User: How does a nanobody grip a site where greasy side chains and a strand's backbone, which needs hydrogen-bond partners, lie among lysines and glutamines? The target is a DUF5615 domain-containing protein from the Bacteroidota/Chlorobiota group.

Target sequence: MNFLVDVNLPKHFSFFNHSNFLHLVDINPCMTDEEVWDYALEKGYTILTKDSDFYYKCLKNKVSPKIIQFRLGNVTLKQLHEYFKEHWEELVRQIEQATLVLAERDKLTILV

Starting nanobody: QVQLVETGGGLVQPGGSLRLSCTASGFTFGYHQMNWVRQAPGKGLEWLSGISGNSDRTYYADSVKGRFTISRDNAKNTLYLQMNSLQPDDTAVYFCAKGFLIIIGGRPTTEGLDYWGQGTQVTVSS

Backbone model:
């Protein structure tokens, strides 16, 4: 599974230092949410984002890319690393069969 | 008024099959995720499966994956559950429900399901 990392997530987050992560800042940091959406659909990427606009767009559209939206609040890079270390395998497992996962500290909301 | 009505439950022998139906009214059926949930005698609620509004995505609990198939016919406002290879521990009341899957502590919950049917009894016994 390949991931498209939105500009609102840290580029220099060590967890994203693998070939299956593509950073929007490396392609075009000025892409609109519509352009990001269309690119992810065309290329088969799962969008990683903190932006709620993709959640609402997913609810309104019959065709959607896979999305993991993080709602962790203001976290340090260390806290983000701890969250990913603890939860990433489950997030991937859930999104494999779903359209959207809304990831919070203590719960996941799954849109099939 | 949202209404969900399950039918198709009954008695079946181990290894048998049943198809459950759920007829929906009072909302735009094709816009909403639908789910199946069961409650075995003396047990809590267990989320089983979900399907997107346009049927392009399905999701299954590990306990039923490969044996159960969720589907829908939006022209008939009807949700289906095809249940194959039934075993005695599949005995339960089966509910149709509208809403989202919420996972807490790595476990599926029914907290995101806001409208429920009355349920239909499935009994698997020799």

Advisor: The binder's CDR3 pairs with the target strand at L108 and I110, while CDR1 and CDR2 gather around target V112. Numbering is sequential along each chain, with no antibody scheme. All structures and changes in binding here come from computation, and none has been checked by experiment. Each round is compared with the best design so far, called the reference.

User: What does Q33->P do in CDR1?

Advisor: The prediction is about level, so the reference stays. Q33 rests against target V112 and hydrogen-bonds to its backbone, whereas proline only grazes it. The pose shifts: binder Y59 trades its bond to target Q94 for one to the Q97 backbone, and binder N54 and R57 lose contacts with target K62 and V112, respectively.

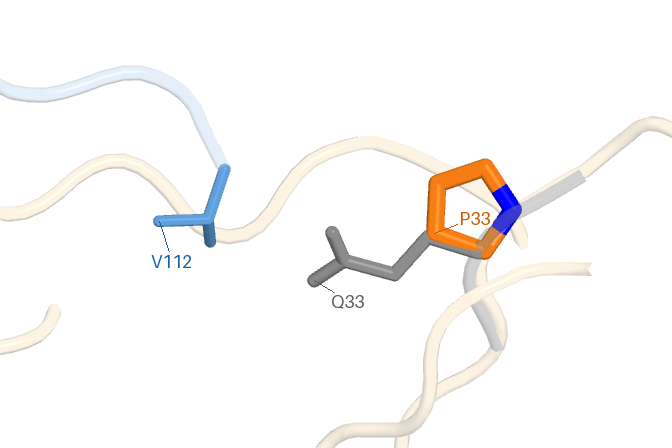
Q33->P beside target V112, with the old binder laid onto the new pose, the old side chain gray, the new one orange and the target blue. These views use one predicted model apiece and draw its polar contacts as dashes; the text counts only contacts that most of the models share.

User: And L101->D in CDR3?

Advisor: It comes out behind in the prediction. L101 lies against target I110 and pairs with it backbone to backbone; with aspartate, no reliable pose emerges. Placing a charge against that hydrocarbon side chain is probably costly.

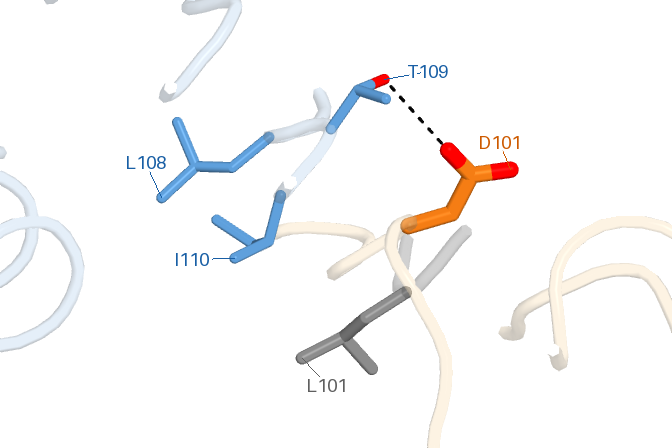
L101->D with target L108, T109 and I110.

User: What about I103->L, further along that loop?

Advisor: The two are roughly tied by the score, and isoleucine stays. Leucine keeps the backbone bond to target L108 and the packing against Q94 and I110. It also leans on L108, to no evident benefit.

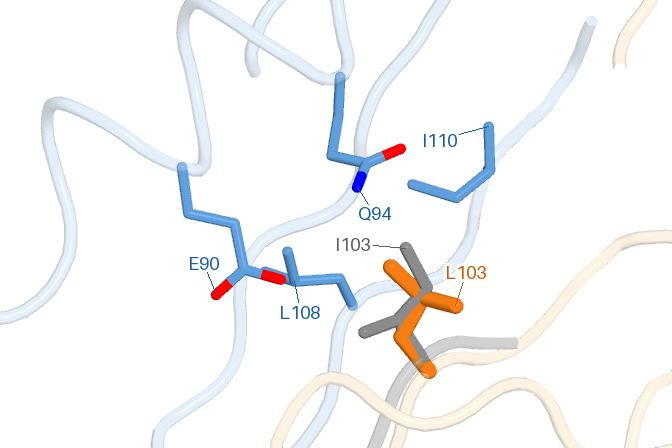
I103->L with target E90, Q94, L108 and I110.

User: How does N54->G fare in CDR2?

Advisor: The modelled interface improves, making this the reference. N54 hydrogen-bonds to the backbone of target K62, which glycine hardly reaches, and binder R57 also loses its packing against target A98. Those losses do not explain the gain, though glycine may let the loop bend more comfortably.

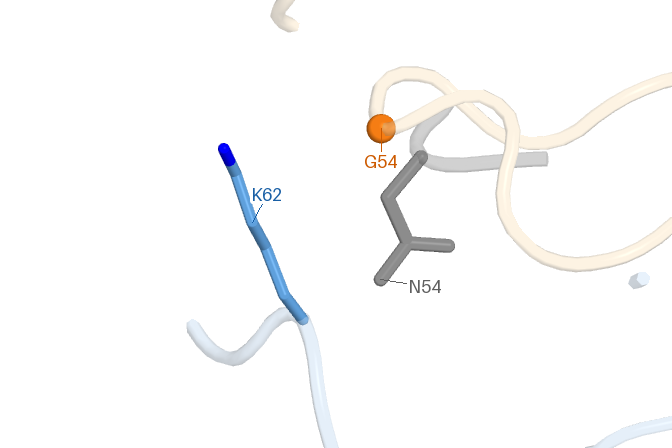
N54->G near target K62.

User: What happens with R57->M?

Advisor: The calculation disfavors it. In the reference, R57 hydrogen-bonds to target T99 and the backbones of K62 and V112, while resting on T99 and V112. Methionine offers only packing, against target Q97, A98 and V112. Elsewhere, binder Y59 gains packing with target Q94, and binder I103 loses it with target L108. The missing hydrogen bonds suggest that this position suits a polar group.

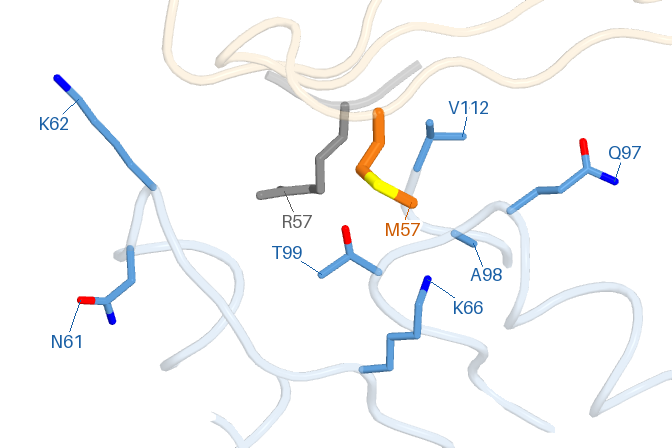
R57->M with target K62, Q97, A98, T99 and V112.

User: And L101->F?

Advisor: It falls far behind in the prediction. Leucine's fit against target I110 gives way to a complex that cannot be placed with confidence. Since aspartate also loses here, the position seems to need both nonpolar character and modest size.

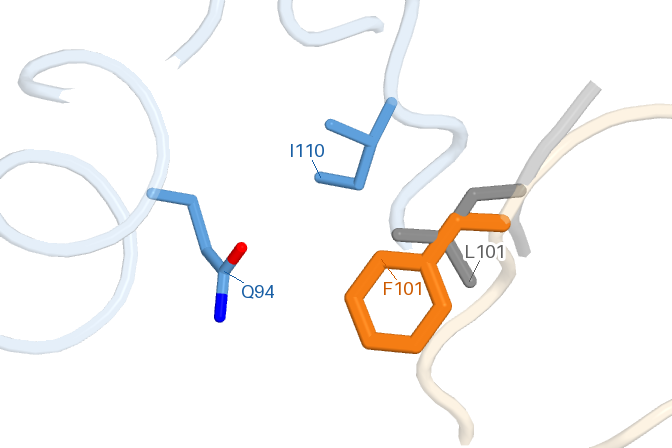
L101->F with target Q94 and I110.

User: What does the neighboring swap I102->W do?

Advisor: It is superior by the score and is carried forward. In the reference, I102 touches only target K107, whereas tryptophan spans K107 and T109. Its broad ring plausibly covers more of this face of the strand, including the lysine's hydrocarbon stem.

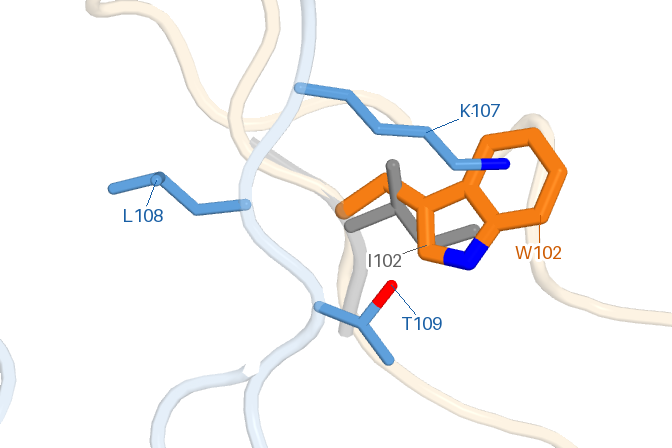
I102->W with target K107, L108 and T109.

User: How about S55->G in CDR2?

Advisor: The calculation favors it, and it joins the reference. Neither residue keeps a steady contact with the target, but binder D56 next door gains a salt bridge to target K62. The benefit is probably indirect, through the shapes glycine allows the loop to take.

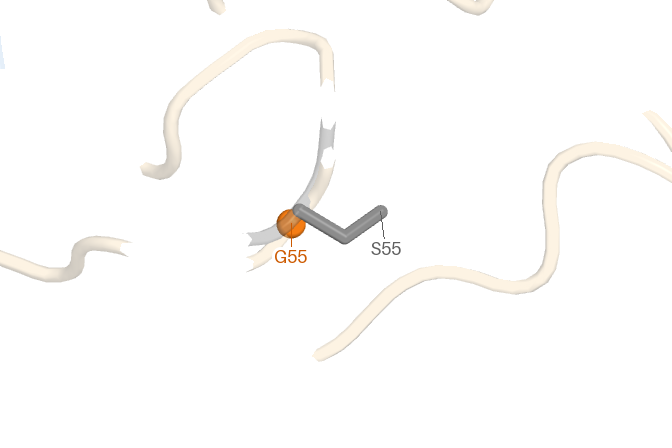
S55->G, with no target residue close enough to be drawn.

User: What comes of Q33->Y?

Advisor: The modelled interface deteriorates sharply. Tyrosine keeps both of glutamine's interactions with target V112 and adds packing against L111, while binder D56 loses its bridge to target K62. The local contacts do not explain so large a drop, but the ring may be awkward to accommodate.

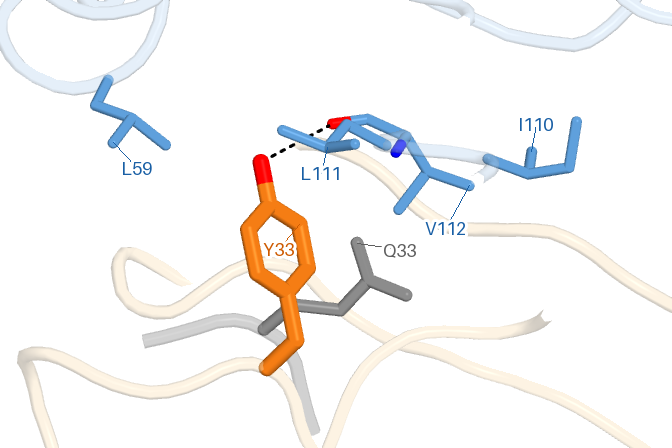
Q33->Y with target L59, I110, L111 and V112.

User: And F100->Y in CDR3?

Advisor: This round is about even in the prediction, so phenylalanine remains. Both rings sit against target T109 and L111, although tyrosine gives up the contact with L59. The added hydroxyl appears to offer no net advantage.

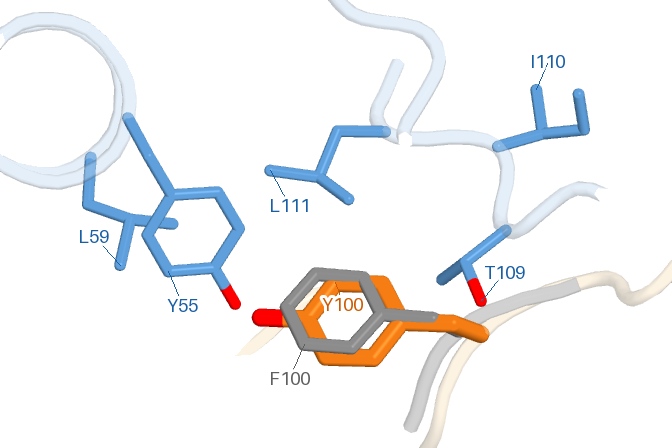
F100->Y with target Y55, L59, T109 and L111.

User: What does G50->E do in CDR2?

Advisor: It is far inferior by the score. G50 just brushes target V112, and the glutamate variant has no dependable pose. There may be too little room for a long, charged side chain.

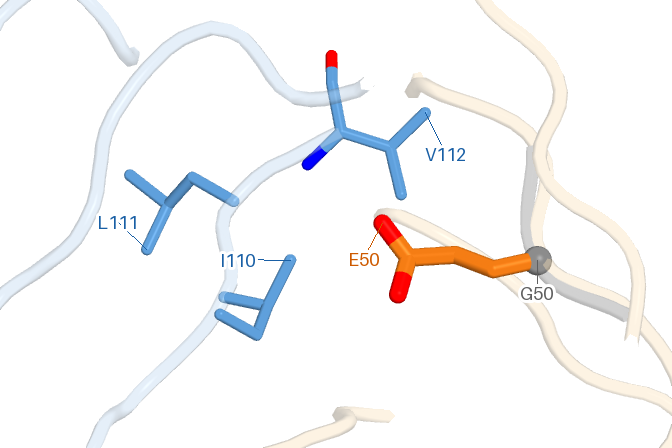
G50->E laid onto the earlier design's pose, with target I110, L111 and V112.

User: How does I103->L fare on the present reference?

Advisor: This time it is strongly disfavored by the calculation. Both isomers touch target Q94, L108 and I110 and keep the backbone bond to L108. The losses are in CDR2: binder D56 no longer bridges to target K62, and binder R57 loses its bonds to the target's K62 and V112 backbones. Altered branching may nudge how the binder sits, so a swap that is neutral in one background can be costly in another.

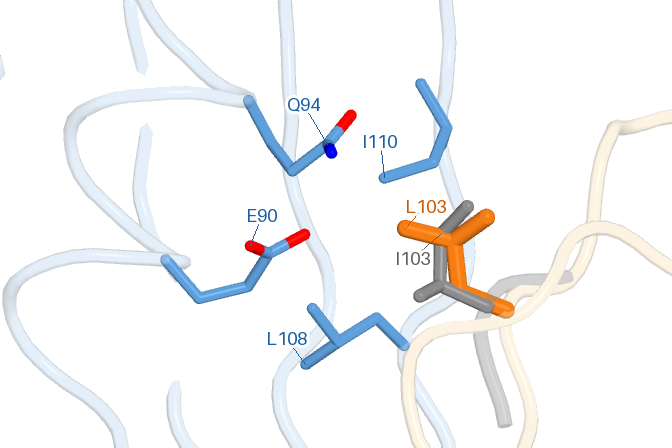
I103->L with target E90, Q94, L108 and I110.

User: What about Q33->L?

Advisor: The prediction puts it far behind. Leucine's side chain cannot make glutamine's hydrogen bond to target V112, and no convincing pose results. That bond cannot be the whole story, since proline is tolerated without it and tyrosine loses with it. Bulky, largely hydrophobic groups seem to suit this spot poorly.

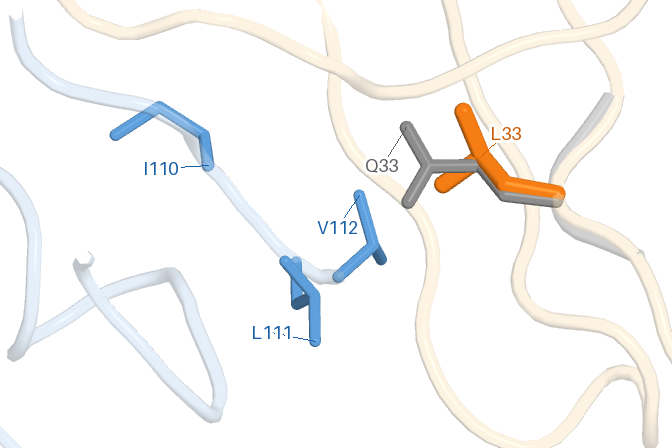
Q33->L laid onto the earlier design's pose, with target I110, L111 and V112.

User: And Y59->W in CDR2?

Advisor: The calculation heavily disfavors it. Y59 hydrogen-bonds to target Q94 and nestles against Q97, I110 and V112, linking helix and strand. With tryptophan the pose is uncertain; the larger ring lacks the hydroxyl and may not fit the same space.

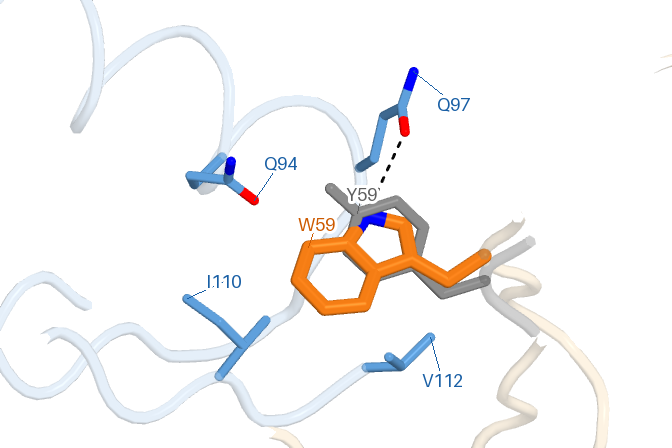
Y59->W with target Q94, Q97, I110 and V112.

User: What follows from W102->L?

Advisor: The modelled interface deteriorates greatly. In this reference, W102 covers target K107 and T109 and also hydrogen-bonds to T109. Leucine retains only the T109 packing, and the bridge from binder D56 to target K62 disappears. With isoleucine also inferior, the indole's breadth and perhaps its NH group look valuable.

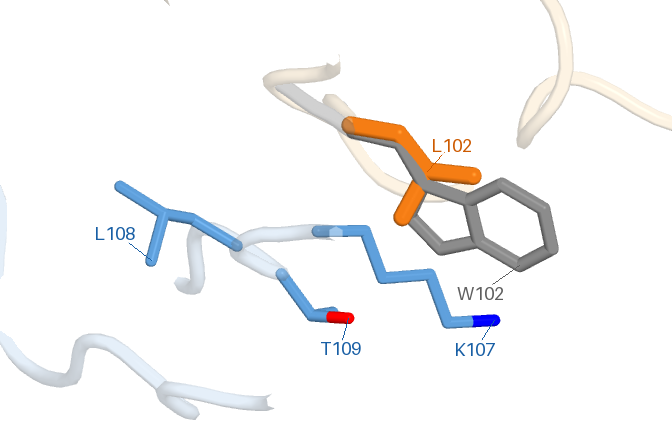
W102->L with target K107, L108 and T109.

User: How does R57->N do?

Advisor: It comes out ahead in the prediction and becomes the reference. Asparagine still leans on target V112, but replaces arginine's hydrogen bonds to K62, T99 and V112 with one to the Q97 backbone. Binder D56 loses its bridge to target K62, so that pairing appears dispensable. A neutral amide may suit this spot because it hydrogen-bonds, as methionine does not here, without bringing positive charge near the target's lysines.

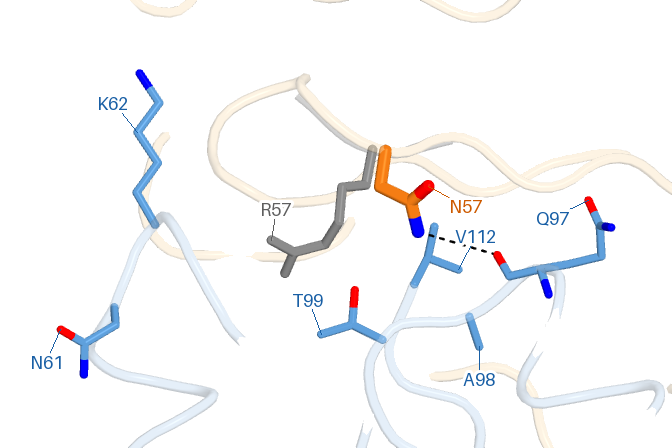
R57->N with target K62, Q97, A98, T99 and V112.

User: Which design ranks best overall?

Advisor: The one carrying N54->G, S55->G, R57->N and I102->W, which is far superior to the start by the score and has a confidently predicted interface.

Its sequence: QVQLVETGGGLVQPGGSLRLSCTASGFTFGYHQMNWVRQAPGKGLEWLSGISGGGDNTYYADSVKGRFTISRDNAKNTLYLQMNSLQPDDTAVYFCAKGFLWIIGGRPTTEGLDYWGQGTQVTVSS

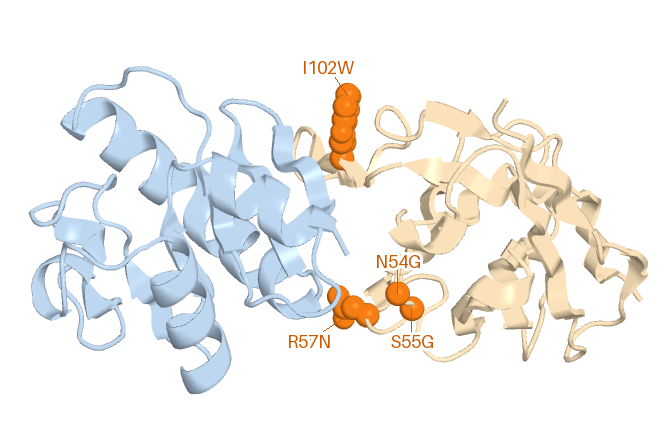
The whole final complex, with the target pale blue, the binder pale orange and the side chains that differ from the start as orange spheres.

User: So what does this target want from a binder?

Advisor: The predictions favor a CDR3 that pairs with the target strand, with binder L101 and I103 bonding backbone to backbone with target I110 and L108. Leucine suits 101, and isoleucine is the safer choice at 103. Aromatics cover the strand's other face: binder F100, or tyrosine, over target T109 and L111, and binder W102 over target K107 and T109. Binder I104 also touches target K107.

Around target V112, the predictions favor binder Q33 reaching its backbone, a small neutral amide at 57 bonding to target Q97, and Y59 bonding to target Q94. Glycine is preferred at binder 54 and 55, probably for loop shape.

They argue against acidic side chains at binder 50 and 101, bigger rings at 59, phenylalanine at 101, leucine or tyrosine at 33, methionine at 57, and smaller aliphatic side chains at 102.